Recognition of Immunity protein 10 by a helical minibinder

A tyrosine on one strand of bacterial Immunity protein 10 lay amid the site studied here, offering an aromatic ring for a partner to lean against. Around it, neighbouring strands mixed nonpolar and polar side chains, and the bordering loops carried lysines and aspartates.

The target sequence was: MAKVNFKANVSHASKNSKDNYYMVGFANDKYDVDNYILFQKPITLRTDDDPDADINGLYAECNGDQCYNQVKKIIMTNGKFEIEVSDSLITVDISNIKLNKRIIGYMKEIFGDLLELKLTKEIVNKA

The 64-residue binder began as: MTLKEEIRRAVIRAVFQYESVEEITSAVLEAIAEEIPEEEREEAYEELYEIFSRLFRNPGRRLR

Folding the sequences together gives this model.
Amino acid sequence: MAKVNFKANVSHASKNSKDNYYMVGFANDKYDVDNYILFQKPITLRTDDDPDADINGLYAECNGDQCYNQVKKIIMTNGKFEIEVSDSLITVDISNIKLNKRIIGYMKEIFGDLLELKLTKEIVNKA
Amino acid sequence: MTLKEEIRRAVIRAVFQYESVEEITSAVLEAIAEEIPEEEREEAYEELYEIFSRLFRNPGRRLR
């Protein structure tokens, strides 16, 4: 997989209780989607005797390439979202994305211990 | 570009244009609301919601 770098101008974060998944993602544009990355994970793990039990894992998709359980690390810093998947590094400039509690919360549910938040501590508001 | 790839791109656009299954469900229901009896609109919402939530679930996964 070649390295992918793009600037996101739109994000997605949703929870679907009826079909049992969280979803988050970033794309360069919502009308002309040339570059995107999308993740899904079940809210509640199902019993694994179902032939489709591999959907219990962490789904990732970038520009049409799909995989399960191959995300190794997610690093989010100020304005950047980096994904290590299989042997590829994907970098998304998220400086135009307004991060809020919803998107951060769903990212934590999907990525768990894979997510490293390397944000600068908020210094100005301790007074 | 194949038909599968075109359909895939359309689903991806919908994921980012509507921000949620609730949003697209409401938009479609509003567009057809005059053809649905008022007492059946909640059921229509639930049916549309299920359709779109399956389309959004693992966008590349085959639906059954």

All structures were computed, and every statement about binding came from a prediction of the interface rather than from measurement.

The binder's first helix laid Ile12 against that tyrosine, target Tyr36, with Val15 and Phe16 resting on adjacent parts of the sheet. Its third helix and the following loop reached target Asp19, Tyr21, Gln40 and Tyr59. Each mutant was made from, and compared with, the best design so far, called the reference. Mutations always refer to binder residues.

For Ile12→Tyr, the model reported greatly impaired binding. The isoleucine had packed on target Tyr36, whereas the mutant could not be placed on the target with confidence. A long, rigid phenol probably did not fit where a compact aliphatic group had sat. The starting design remained the reference.

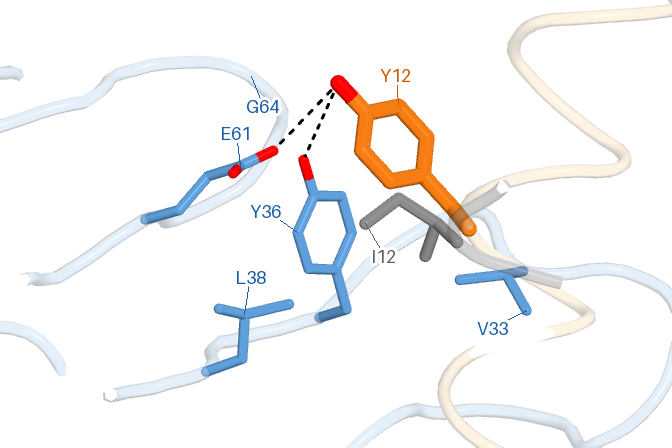
Ile12→Tyr beside target Tyr36, Leu38 and Glu61, with the old side chain in gray, the new one in orange and target residues in blue. Dashes in these pictures mark polar contacts in a single prediction; some don't hold up in repeat predictions, and the text doesn't count them.

Under the Tyr49→Phe mutation, interaction with the target was predicted to be essentially unaffected. Both rings, projecting from the third helix, packed on target Lys18. An aromatic face can lie against a lysine's hydrocarbon stem without a hydroxyl, which may explain the tolerance. Tyr49 was retained.

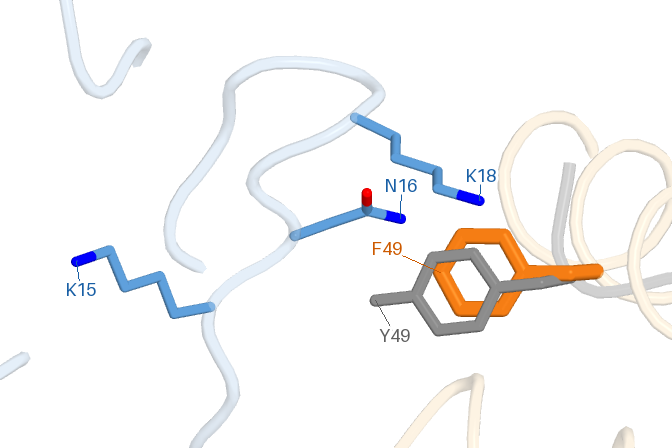
Tyr49→Phe with target Lys15, Asn16 and Lys18.

With Arg61→Lys in place, predicted binding stayed about level. In the binder's terminal loop, the arginine had only grazed target Ile55 and Tyr68, and the lysine brushed Tyr68 alone. The exchange preserved the positive charge at a position that then had little contact to lose. It was not adopted.

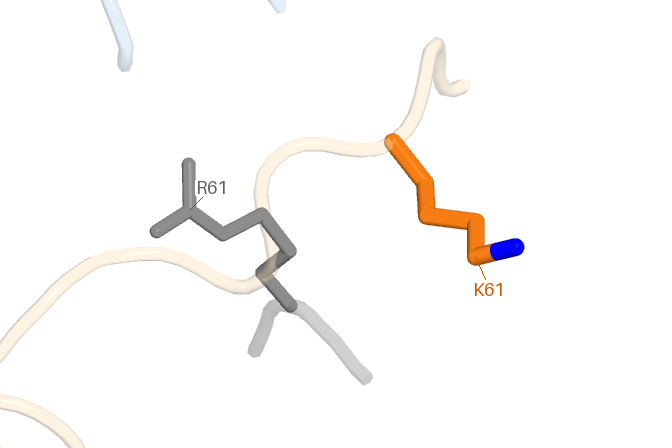
Arg61→Lys, with the earlier binder overlaid on the new pose and no target residue near enough to draw.

Introduced into the third helix, Arg54→Met was a roughly neutral change for computed binding. Arg54 had made a backbone hydrogen bond to target Asp19, while the methionine held no lasting contact. Binder Phe16 also lost touch with target Tyr36, and binder Ser53 lost its bond to target Asn16. In return, binder Arg9 engaged target Tyr36 and the Asp34 backbone, and binder Arg13 met target Tyr31. Gains and losses apparently balanced, and the reference stood.

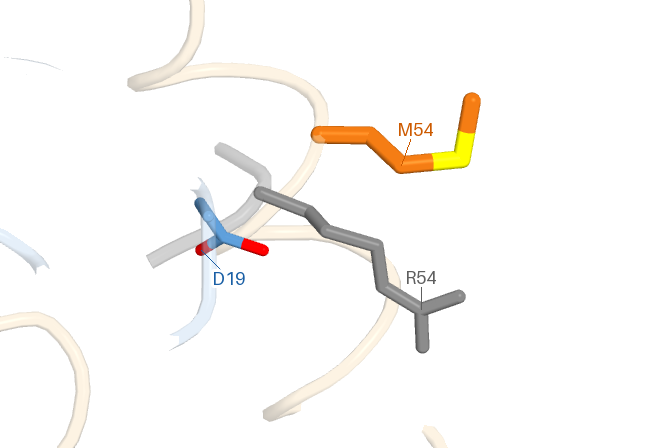
Arg54→Met with target Asp19.

Ile12→Phe seemed, in the prediction, to diminish affinity sharply. The packing on target Tyr36 gave way to an uncertain placement of the binder, and the mutant was discarded. Because phenylalanine lacks tyrosine's hydroxyl yet fared similarly, the bulk or shape of the ring was a likelier obstacle than polarity.

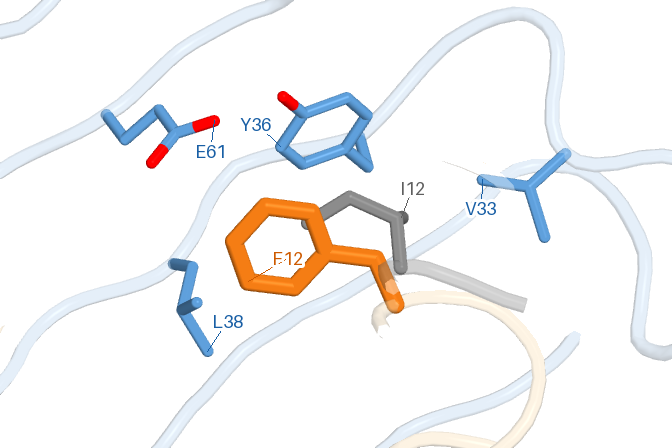
Ile12→Phe with target Val33, Tyr36, Leu38 and Glu61.

For modelled binding, the pair Phe16→Val and Gln17→Lys was highly detrimental. Phe16 had spread across target Val10, Ser11, His12, Gly25, Phe26, Ala27 and Tyr36, while Gln17 had packed on target Lys30 and Tyr31. No reliable arrangement emerged for the mutant. Valine could have left much of the ring's footprint uncovered, and the new lysine could have been repelled by Lys30, but the effects were not separable. Neither mutation was kept.

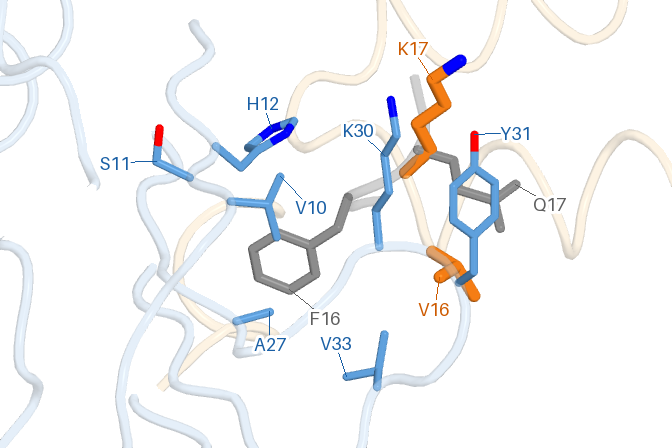
Phe16→Val and Gln17→Lys, overlaid on the earlier design's pose, with target Val10, His12, Ala27, Lys30 and Tyr31.

The model's verdict on Phe16→Asn was severely impaired binding. Here the ring was replaced on its own, and its broad contact gave way to an unresolved complex. Glycine and alanine in a sheet, like target Gly25 and Ala27, can leave a shallow floor for a large, flat group. A small polar amide would presumably cover that floor poorly and be costly to strip of water. Phe16 stayed.

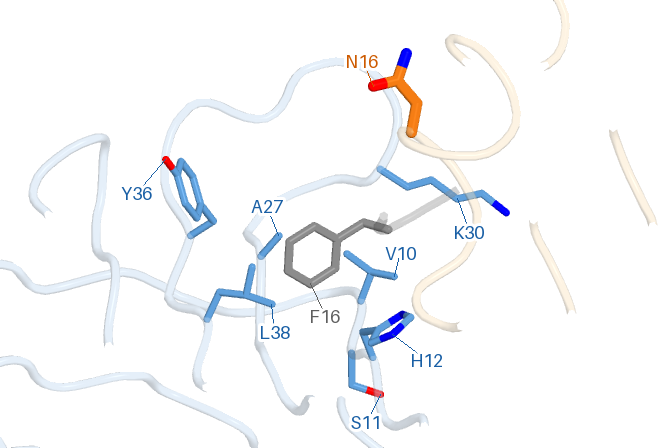
Phe16→Asn, overlaid on the earlier design's pose, with target Val10, His12, Ala27 and Tyr36.

Under Ile12→Leu, the interaction was predicted to be disfavoured, though less heavily than with the aromatic replacements. Again the contact with target Tyr36 yielded to a doubtful pose. Leucine matches isoleucine in size and is similarly hydrophobic, but branches one carbon farther from the backbone. Together, the substitutions suggested that this position was sensitive to exact shape, and isoleucine was retained.

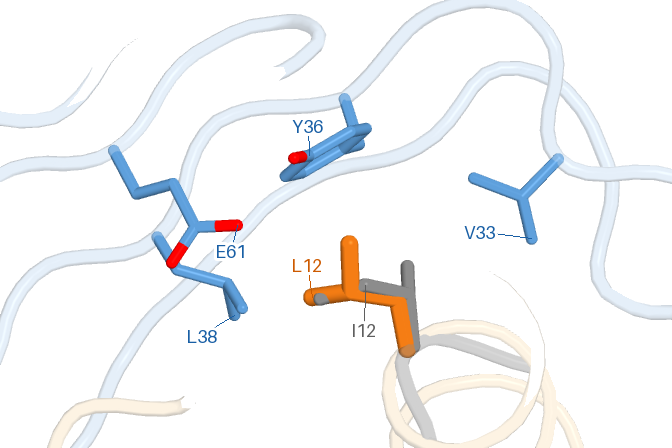
Ile12→Leu with target Val33, Tyr36, Leu38 and Glu61.

With Val15→Ile in place, predicted binding rose. Valine, in the first helix, had packed on target His12 and Met23 and made a backbone hydrogen bond to His12. Isoleucine preserved all of this and also reached target Leu38. Its extra carbon probably filled spare nonpolar space while the branch near the backbone maintained the existing fit. This mutant became the reference.

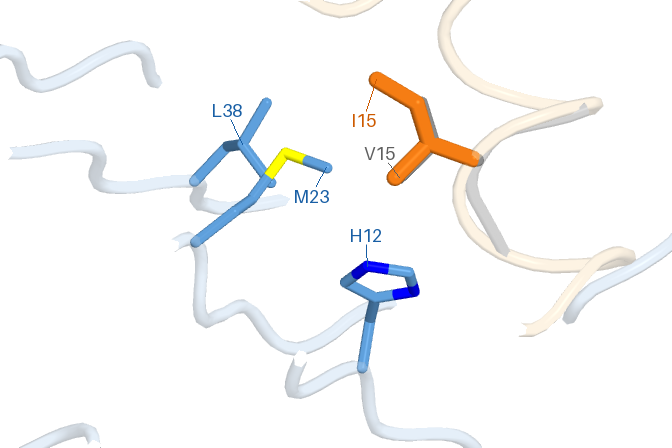
Val15→Ile with target His12, Met23 and Leu38.

Introduced into the loop after the first helix, Glu19→Leu made little difference to computed binding. The glutamate had skimmed target His12 and Ser14, and the leucine found no consistent partner. Binder Tyr18 gained packing on target His12 and a hydrogen bond to the Ala13 backbone, and binder Tyr49 bonded to target Lys18, without evident net benefit. Position 19 appeared peripheral, and the reference kept its glutamate.

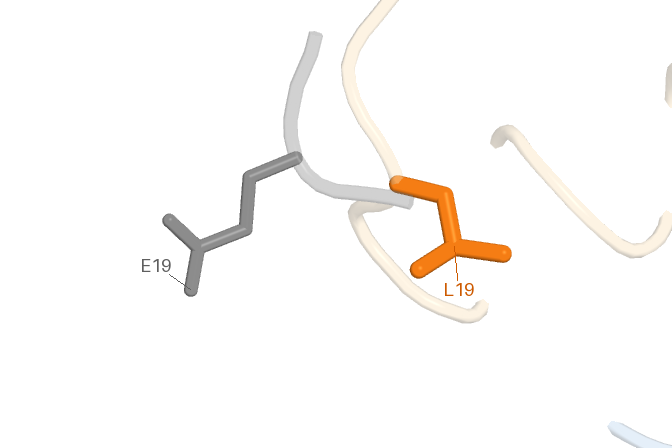
Glu19→Leu, with the earlier binder overlaid on the new pose and no target residue within drawing range.

Phe16→Pro together with Phe56→Tyr seemed to reduce predicted affinity drastically. The reference had Phe16 on the target sheet and a backbone hydrogen bond from Phe56 to target Gln40, but the mutant had no trustworthy docking position. Proline would both remove the ring and interrupt the first helix's hydrogen bonding, making it a plausible culprit, although the tyrosine was never tested alone. Both mutations were dropped.

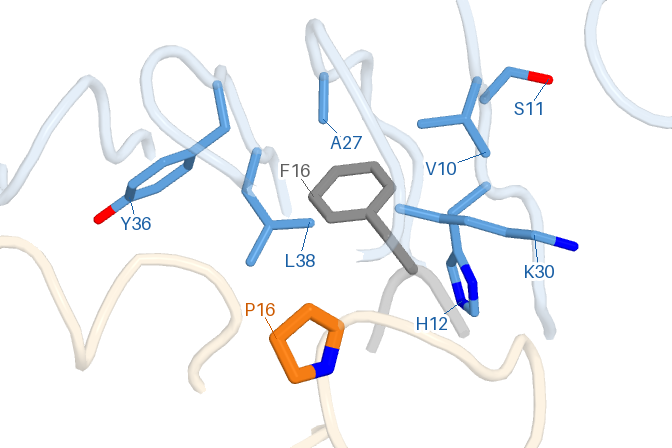
Phe16→Pro, overlaid on the earlier design's pose, with target Val10, His12, Ala27 and Tyr36.

For predicted binding, Arg13→Gln was about neutral. The arginine, in the first helix, had packed on target Val33. Glutamine did likewise and added hydrogen bonds to the backbone of target Tyr31 and Val33. Binder Phe16 also reached Val33 and binder Ser53 bonded to target Tyr21, but binder Gln17 lost its hold on target Lys30. The new polar contacts may simply have replaced old ones, and the mutation was not carried forward.

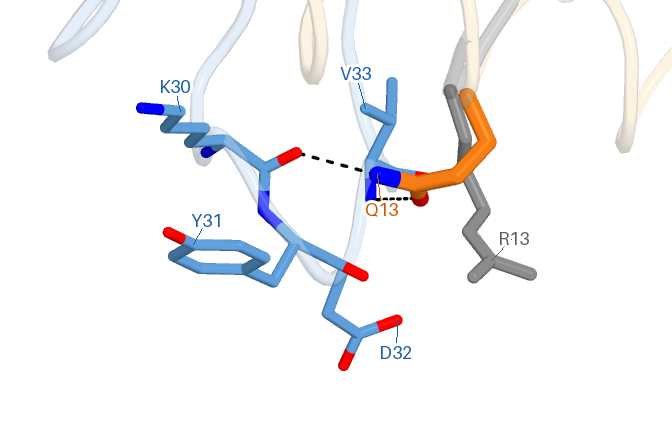
Arg13→Gln with target Lys30, Tyr31, Asp32 and Val33.

Ile12→Phe was then tried in the Ile15 background, and the model returned greatly impaired binding. As before, isoleucine's packing on target Tyr36 was exchanged for an indeterminate pose. The improvement one helical turn away evidently did not make the ring acceptable, and the reference was unchanged.

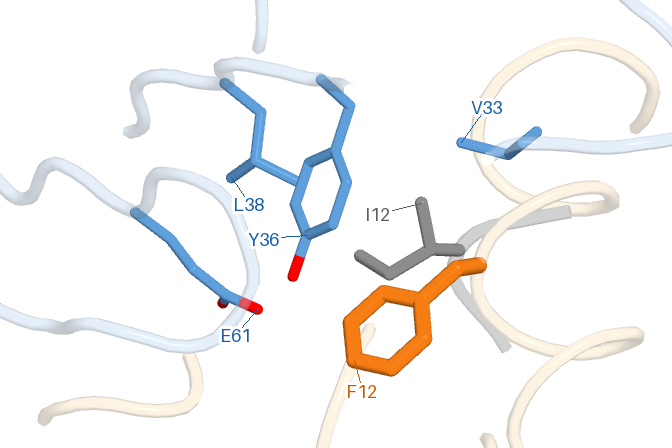
Ile12→Phe among target Val33, Tyr36, Leu38 and Glu61.

Under Phe56→Pro, interaction with the target was predicted to be strongly disfavoured. Phe56, at the end of the third helix, had bonded through its backbone to target Gln40, whereas the mutant settled into no dependable complex. Proline lacks an amide hydrogen and restricts backbone geometry, so it may have distorted this segment, besides removing an aromatic group. Phe56 was retained.

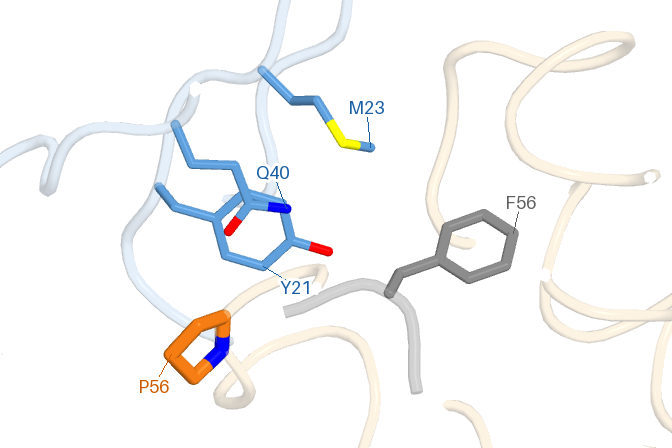
Phe56→Pro, overlaid on the earlier design's pose, with target Tyr21, Met23 and Gln40.

With Arg13→Glu in place, computed binding rose. Glutamate packed on target Val33 just as arginine had. Elsewhere, binder Pro59 moved from target Tyr59 to Leu38, and binder Ser53 and Gly60 gained backbone hydrogen bonds to target Tyr21 and Tyr59, respectively. Binder Arg8 lost its salt bridge to target Glu61, and binder Asn58 its packing on target Tyr68. Since glutamine had been neutral, the negative charge may have mattered, but it formed no salt bridge with the target and the contacts left the gain unexplained. This mutant became the reference.

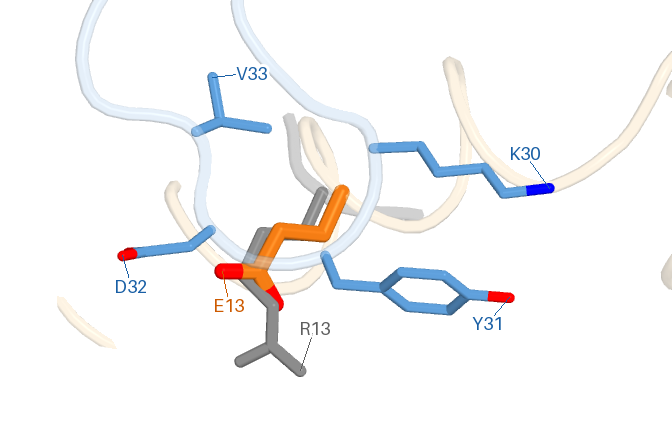
Arg13→Glu with target Lys30, Tyr31, Asp32 and Val33.

Introduced together, Tyr45→Leu and Gly60→Ala were a large improvement for predicted binding. Position 45, in the third helix, had no persistent target contact before or after. In the terminal loop, Gly60 had made backbone hydrogen bonds to target Tyr59 and Glu61, which alanine gave up. The binder shifted on the target: its Arg8 regained the salt bridge to Glu61, its Arg9 formed one with Asp32, and its Phe16 reached Leu38. Meanwhile, binder Phe16, Tyr18 and Tyr49 lost contacts with target Lys30, His12 and Lys18, respectively. Altered internal packing or a less flexible loop might have prompted the shift, but neither mutation could be credited alone. Both were kept.

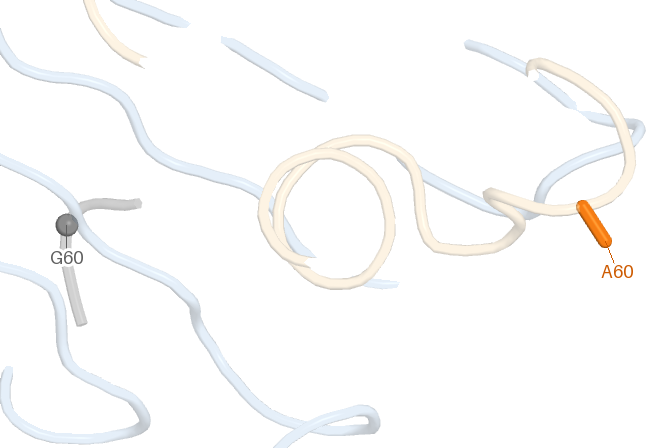
Gly60→Ala, with the earlier binder overlaid on the new pose and no target residue close enough to show.

That mutant was the best overall. Carrying Arg13→Glu, Val15→Ile, Tyr45→Leu and Gly60→Ala, it had a confidently modelled interface and far better predicted binding than the starting design.

Its sequence was: MTLKEEIRRAVIEAIFQYESVEEITSAVLEAIAEEIPEEEREEALEELYEIFSRLFRNPARRLR

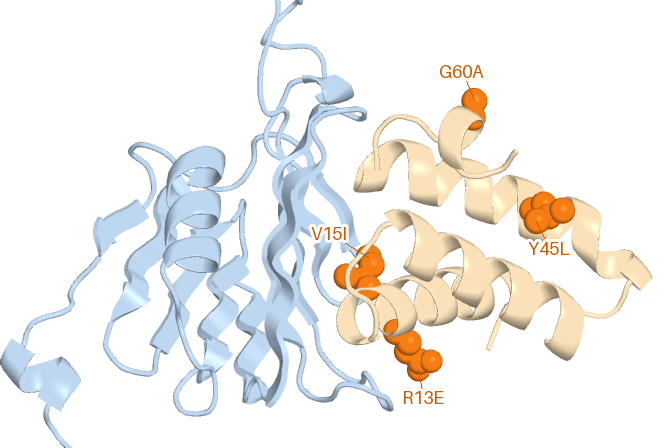
The whole final complex, with the target in pale blue, the binder in pale orange and side chains that differ from the start as orange spheres.

The predictions favoured a closely fitted nonpolar face on the binder's first helix: isoleucine at 12 against target Tyr36, isoleucine at 15 reaching target His12, Met23 and Leu38, and phenylalanine at 16 over target Gly25 and Ala27. Beside these, they preferred glutamate at 13. In the best model, binder Arg8 and Arg9 paired with target Glu61 and Asp32, binder Leu55 and Phe56 covered target Met23, binder Arg57 lay on target Tyr21, and binder Arg61 and Arg62 paired with target Asp19, although most of these roles were not tested individually. Leu45 and Ala60 were supported only as a pair, and the replacements at 19, 49, 54 and 61 had mattered little before the pose shifted. What the predictions counted against was an aromatic ring or even leucine at 12, loss of the ring at 16, and proline at 56.